# A minibinder against a Pseudoduganella antirestriction protein

The binder covered a largely helical surface of the antirestriction protein from Pseudoduganella ginsengisoli, with an oily middle and charged residues around the rim. Every structure and outcome here was computed by a prediction model, and binding was never measured.

Target sequence: MICRPGVVPRSLLPEIPMSNENRPITAAVIPEESRLEALPQAFGLAGLWVESMTYGFMRNIDPTYTGGYWDFFNLSNNGFYMAIQNGKPQRISTPNGYEAQVSADAAGIIASLYALGNLANRTEKDLFIEKYHQLMDYARTHPERGEILAAVD

Starting binder, 90 residues: SSLKDQLEFMDKLISIVEKPEDKKDFIVEIVHRSLQLLKAWIEKGIYSEREVLEFLVELLEDARENTDDEEIIEMIDRVIELVEERLEEI

This is the structural model for those sequences.
């Protein structure tokens, strides 16, 4: 399912209380040798939608995006996100009207959240809802949490 | 069909979607990358050819809806036709 920008329906993204864990959520880049299995393991065949929609949302929030090599990240809470490897800070404009300068890591998290939120809404599958919230929990502790949370609100 | 035959079919599809080069089109790039991944998943035994091809039809139909470029639509329709023909054979 290729990206249809501008839609993250709030009705399928319920308000969930913060995790009861006090332990930090850590991100680990998936190494090259494990990269092929990353999307199938996290999402099955629908991992193609996650990847393509994340690229599409990045293109929509940053019109200067011309591609790049994306790292895949596993989160210690079983979450997942993608971000451009060694990317420069970039100016984003999100569908809710928010604008900011963010790191490539934060932009990747934002694009990944839009993709997962869109898939959760379209498919109503628990998998995408769970992945969305796992990434949101990580985002809430990120150094750029203010920007990320505002971008996906 | 043998794994070699399956991978050769995927290579045929990839060759049809050959032009991710100078004329950058987002839909063509997505389809090309998806074919490369699906081929690798067949090669590694992560998914069967049938699983991949059935999903690929869905992906291609969505890609078709996201472009109004006649050349890209014709390319996508050609790939869909080949995939559907292959699905009837296997």
């Amino acid at each position: 399912m290729i990206c249809r920008p501008g839609v993250v329906p709030r009705s399928l993204l319920p308000e969930i209380p913060m995790s009861n864990e006090n332990r930090p959520i850590t991100a680990a880049v998936i190494p090259e040798e494990s990269r092929l299995e990353a999307l199938p393991q996290a999402f099955g065949l629908a991992g193609l939608w996650v990847e393509s929609m994340t690229y599409g949302f990045m293109r929509n929030i940053d019109p200067t995006y011309t591609g790049g090599y994306w790292d895949f990240f596993n989160l210690s809470n079983n979450g997942f996100y993608m971000a451009i490897q060694n990317g420069k800070p970039q100016r984003i404009s999100t569908p809710n009207g928010y604008e900011a300068q963010v790191s490539a890591d934060a932009a990747g998290i934002i694009a990944s959240l839009y993709a997962l939120g869109n898939l959760a809404n379209r498919t109503e599958k628990d998998l995408f809802i769970e992945k969305y919230h796992q990434l949101m929990d990580y985002a809430r502790t990120h150094p750029e949490r203010g920007e990320i949370l505002a971008a996906v609100d | 069909s043998s794994l070699k035959d399956q991978l050769e079919f995927m290579d045929k599809l990839i060759s049809i979607v050959e032009k991710p080069e100078d004329k950058k089109d987002f839909i063509v790039e997505i389809v090309h990358r998806s074919l490369q991944l699906l081929k690798a998943w067949i090669e590694k035994g992560i998914y069967s050819e049938r699983e991949v091809l059935e999903f690929l039809v869905e992906l291609l139909e969505d890609a078709r809806e996201n472009t109004d470029d006649e050349e890209i639509i014709e390319m996508i329709d050609r790939v869909i036709e080949l995939v559907e023909e292959r699905l009837e054979e296997i």

The binder's second and third helices and the loop joining them lay across the target's Leu36, Pro40, Leu45, Leu48 and Trp49, reaching Glu51, Tyr55 and Arg59 to one side. All mutations below are in the binder. Each candidate was made from the running best, initially the starting design, and compared with it.

## The helices over the hydrophobic patch

F55N+E65D changed the third helix, where Phe55 rested on the target's Leu45, Ala46, Leu48 and Trp49, and Glu65 grazed its Arg4. For this variant, we expected binding to be far weaker than the running best's. Asn55 reached only Leu45, and Asp65 made no lasting contact. A polar amide may be a poor cover for this oily surface, though the mutations were not tested separately.

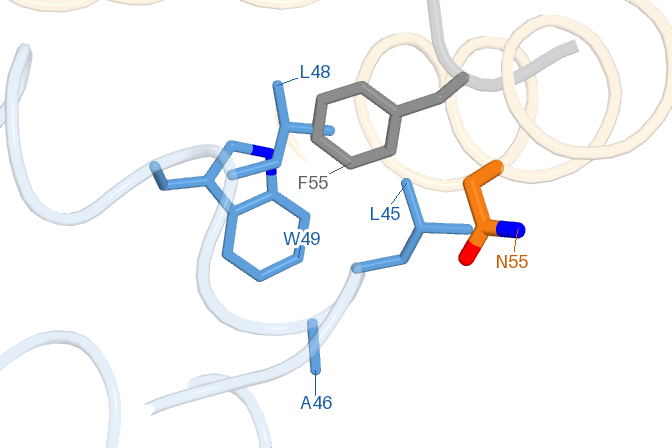
F55N near target Leu45, Ala46, Leu48 and Trp49, with the old side chain gray, the new one orange and target residues blue. Dashes in these pictures mark polar contacts in a single prediction; the text follows the consensus of the predictions, so the two can differ.

L38E+A40M altered the second helix, where Leu38 lay against target Leu48 and Ala40 against target Leu36. Scoring the pair suggested much poorer binding. The model could not place the binder with confidence. A charge beside Leu48, extra bulk beside Leu36, or both could have been responsible.

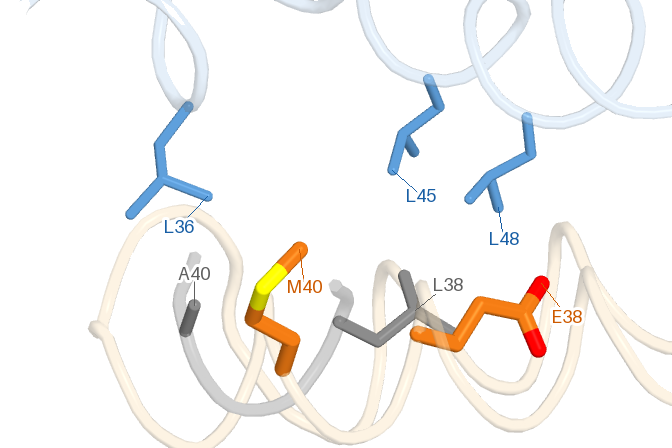
A40M and L38E with target Leu36, Leu45 and Leu48.

F26R+L38R replaced the same leucine along with Phe26, which lay over the target's Tyr55, Gly56 and Arg59. Predicted binding deteriorated sharply. The binder settled in a different pose, with Arg38 salt-bridged to target Glu51 and Arg26 skimming target Gly67 and Gly68. The new ion pair apparently did not make up for the lost hydrophobic packing.

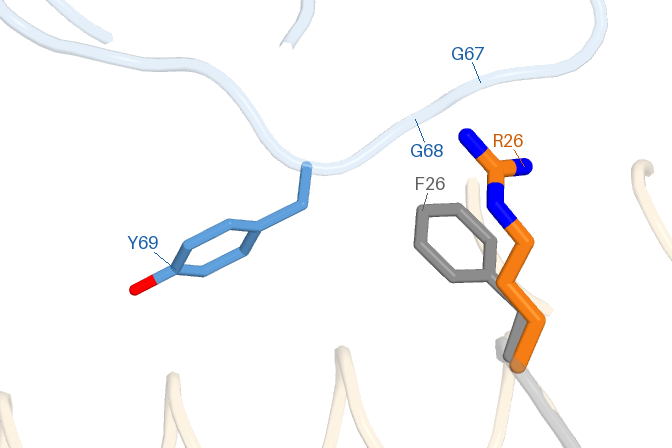
F26R near target Gly67, Gly68 and Tyr69, with the old binder laid onto the new pose.

W41L+E58R changed both helices. Trp41 hydrogen-bonded to the backbone of target Leu36 and nestled among that residue, Pro40, Leu45 and Leu48, while Glu58 only brushed target Trp49. We expected much weaker binding than the running best's. No reliable binding arrangement emerged. Leucine lacks tryptophan's broad ring and hydrogen-bond donor, a plausible cause, but the charge reversal may also have mattered.

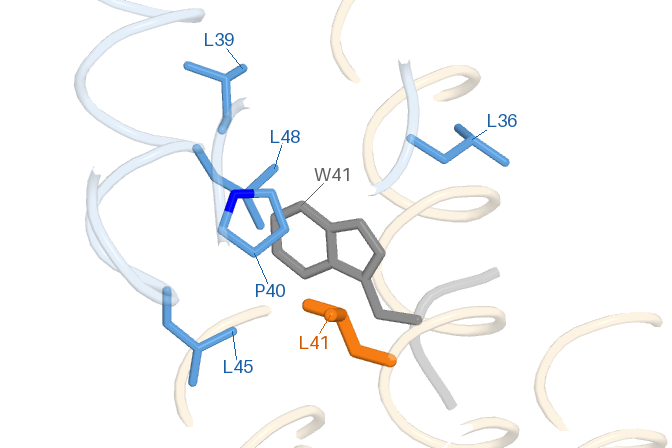
W41L among target Leu36, Leu39, Pro40, Leu45 and Leu48.

F26N+D62K removed the Phe26 ring from target Tyr55, Gly56 and Arg59. It also replaced Asp62, which touched target Met1 and Trp49 and hydrogen-bonded to the backbone of Ile2. Scoring suggested essentially unchanged binding. Asn26 only grazed target Arg59, and Lys62 leaned on Trp49. The lost contacts seemed dispensable, unless one mutation offset the other.

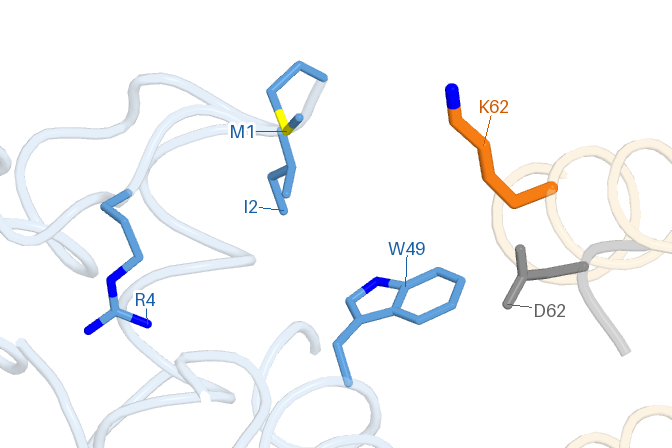
D62K with target Met1, Ile2, Arg4 and Trp49.

F55V+D62E revisited Phe55, on the target's Leu45–Trp49 stretch, and Asp62, between the target's N-terminus and Trp49. Binding probably improved, according to the model, and this candidate became the running best. Val55 kept hydrophobic contact with target Leu45 and Leu48, while Glu62 lay against Trp49 and formed a salt bridge with target Arg122. Glutamate's extra reach may have helped, but the gain belonged to the pair.

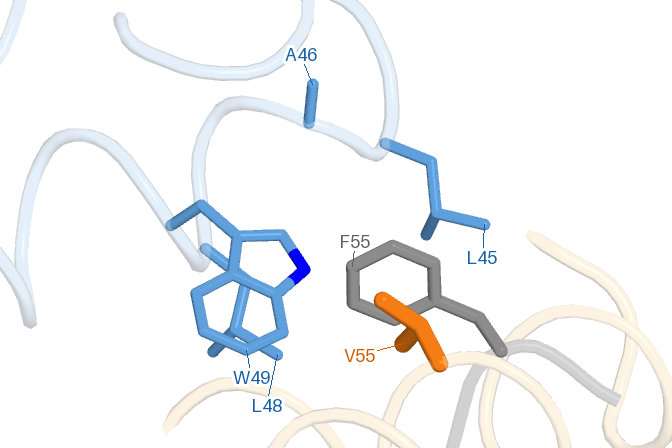
F55V with target Leu45, Ala46, Leu48 and Trp49.

## Around Leu45, Leu48 and Ser52

E29D+S34K changed lightly engaged positions in the second helix: Glu29 skimmed target Thr66 and Gly67, and Ser34 skimmed target Leu48 and Ser52. We expected binding to be far weaker than the running best's. Asp29 had no stable contact, whereas Lys34 lay along Leu48 and formed a salt bridge with target Glu51. The contacts did not explain the drop.

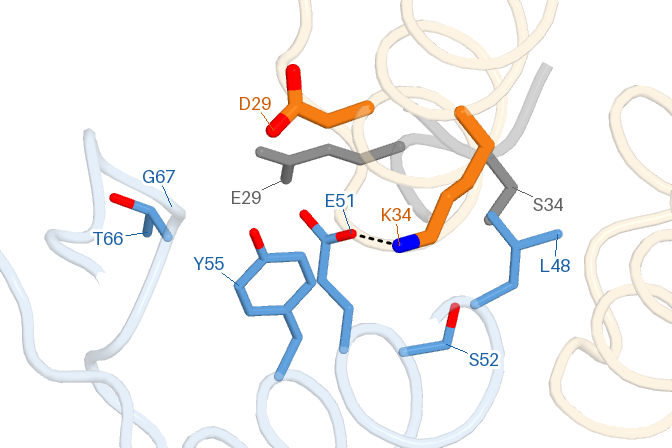
S34K and E29D with target Leu48, Glu51, Ser52, Tyr55, Thr66 and Gly67.

A40S+V55T put hydroxyls on Ala40, which touched target Leu36, and Val55, which touched target Leu45 and Leu48. Scoring suggested much poorer binding. Ser40 still met Leu36, but Thr55 held only Leu45. Threonine is nearly valine's shape, so the cost may have come from burying polar groups, at either position or both.

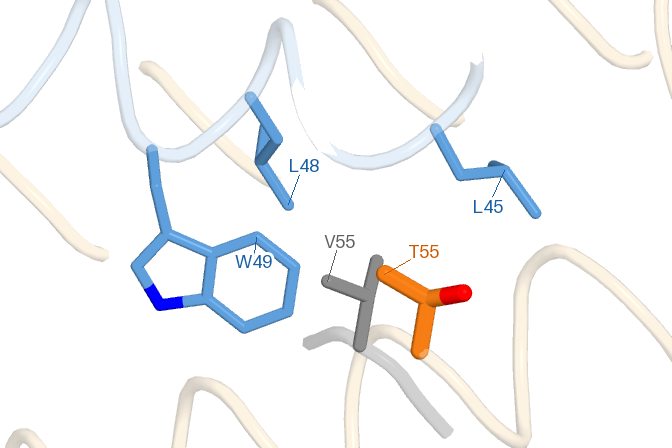
V55T beside target Leu45, Leu48 and Trp49.

S34Q, on its own, lengthened the serine that brushed target Leu48 and Ser52. Modelled binding improved, and the mutation was carried forward. Gln34 touched the same residues just as lightly, but the binder's Val55 and Glu58 now met target Trp49, and Glu62 traded packing on that ring for a hydrogen bond to it. The benefit may have been indirect, through a small shift in how the helices sat.

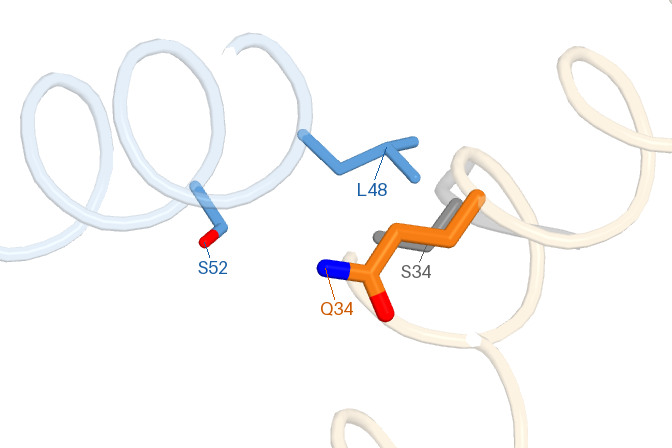
S34Q near target Leu48 and Ser52.

E51I replaced the binder's Glu51, a third-helix residue in faint contact with target Leu45. We expected binding on par with the running best's, which stayed in place. Ile51 pressed against Leu45, but the binder's Trp41 lost touch with it, so one hydrophobic contact may simply have replaced another.

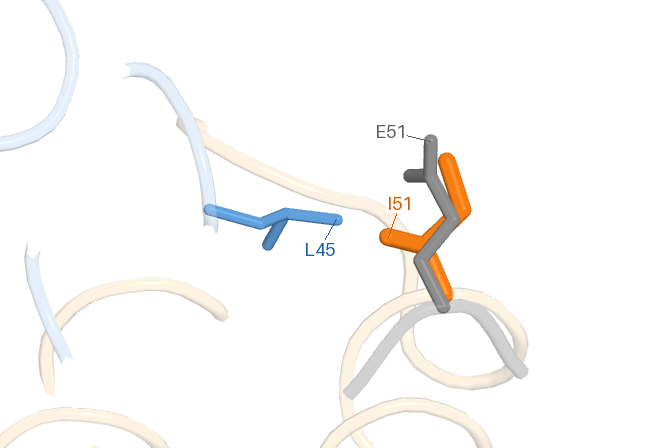
E51I beside target Leu45.

## The loops and the Pro40 end

K24G+I46F changed two loop residues: Lys24, which grazed target Thr66, and Ile46, which rested on target Leu36 and Pro40. Scoring suggested better binding, and both mutations entered the running best. Gly24 made no steady contact, while Phe46 spread over target Leu36, Glu37 and Pro40, and the binder's Trp41 gained target Leu39. The larger ring plausibly covered this end more fully, although glycine's flexibility could also have contributed.

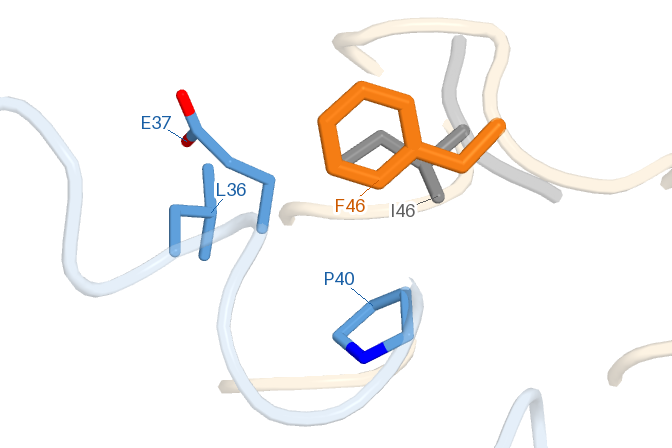
I46F with target Leu36, Glu37 and Pro40.

Y47G removed the neighbouring loop side chain, which lay on target Pro40, Gly44 and Leu45, from a residue hydrogen-bonded to the Leu45 backbone. Binding probably deteriorated greatly, going by the prediction. Gly47 hardly reached Leu45, and the hydrogen bond was gone. This single mutation suggested that the tyrosine anchored the loop.

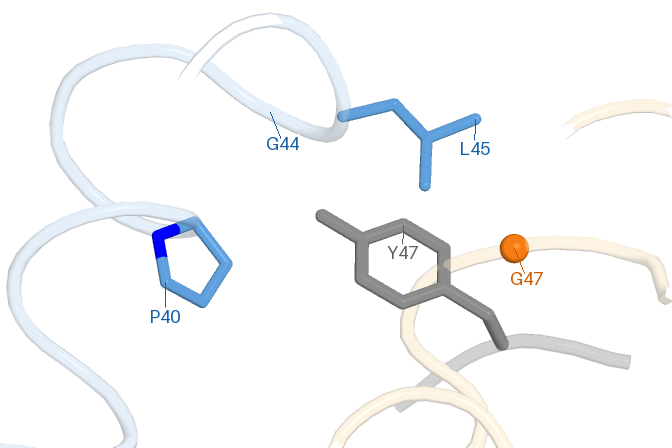
Y47G with target Pro40, Gly44 and Leu45.

## From Trp49 to the polar rim

R33A shortened Arg33, which formed a salt bridge with target Glu51 but also sat near the like-charged target Arg35. We expected weaker binding than the running best's. Ala33 had no lasting contact with the target. The salt bridge and its accompanying packing seemed to be worth more than any relief from repulsion.

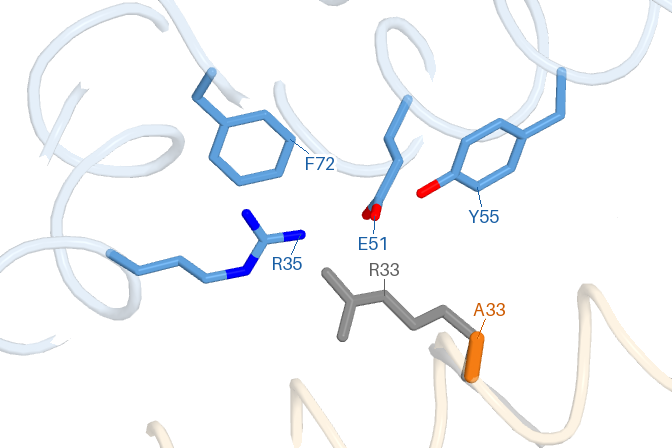
R33A with target Arg35, Glu51, Tyr55 and Phe72.

L59H changed a third-helix leucine seated on target Leu48 and Trp49. Scoring suggested far poorer binding. His59 kept Leu48 but lost Trp49, as did the binder's Val55 and Glu58. A flat, polar imidazole probably fitted this spot less well than leucine's branched hydrocarbon.

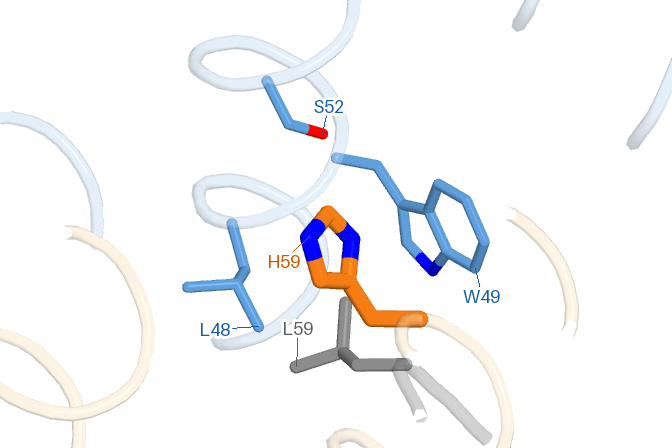
L59H with target Leu48, Trp49 and Ser52.

F26V+L37M replaced Phe26, over target Tyr55, Gly56 and Arg59, and Leu37, against target Leu48. Predicted binding fell steeply. Val26 now met target Arg59, Tyr65, Thr66 and Gly67, Met37 met target Leu39 and Phe72, and the binder's Trp41 lost its packing on Leu36. The second helix seemed to have shifted. Since asparagine had been tolerated at position 26 in another pairing, losing the ring alone was an unconvincing explanation.

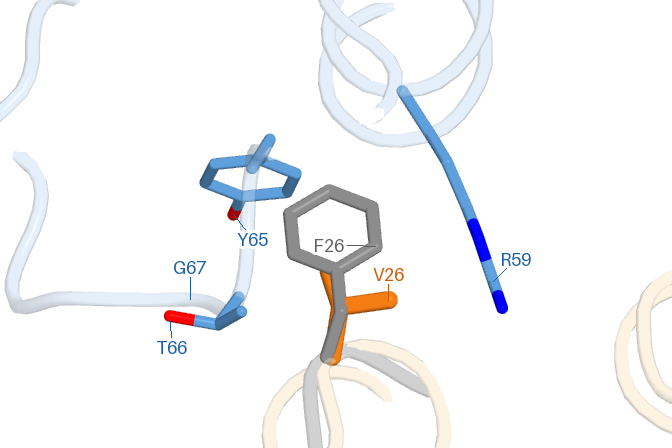
F26V near target Arg59, Tyr65, Thr66 and Gly67, with the old binder laid onto the new pose.

## What the target wants

The overall best design carried K24G, S34Q, I46F, F55V and D62E. It had a confidently modelled interface and was predicted to bind far better than the starting design.

Final binder: SSLKDQLEFMDKLISIVEKPEDKGDFIVEIVHRQLQLLKAWIEKGFYSEREVLEVLVELLEEARENTDDEEIIEMIDRVIELVEERLEEI

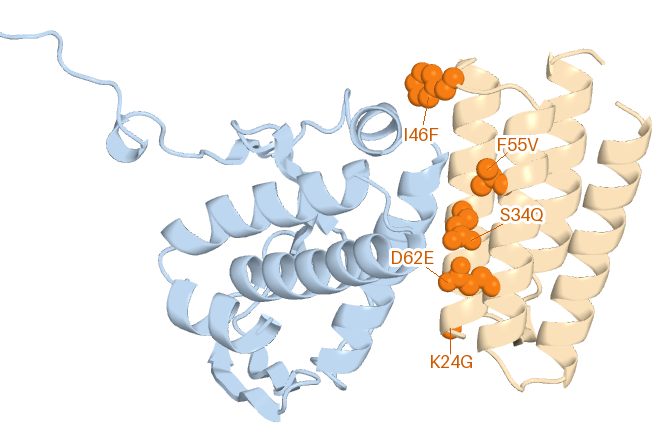
The final complex, with the target pale blue, the binder pale orange and side chains that differ from the start as orange spheres.

The predictions favored hydrophobic cover from the target's Leu36 and Pro40 across to Leu45, Leu48 and Trp49. On the binder, that meant aromatic rings at Trp41, Phe46 and Tyr47, with backbone hydrogen bonds from Trp41 and Tyr47, and aliphatic side chains at Leu37, Leu38, Ala40, Val55 and Leu59. Single mutations supported Tyr47 and Leu59 directly, while the evidence for the others came from pairs.

At the edges, the model preferred Arg33 paired with target Glu51 and a neutral glutamine at position 34, and the best design had Glu62 reaching target Trp49 and Arg122. Binder position 51 accepted either glutamate or isoleucine. The predictions argued against polar or charged groups on the oily middle, against shrinking Trp41 or Tyr47, and against treating an added salt bridge as a gain in itself.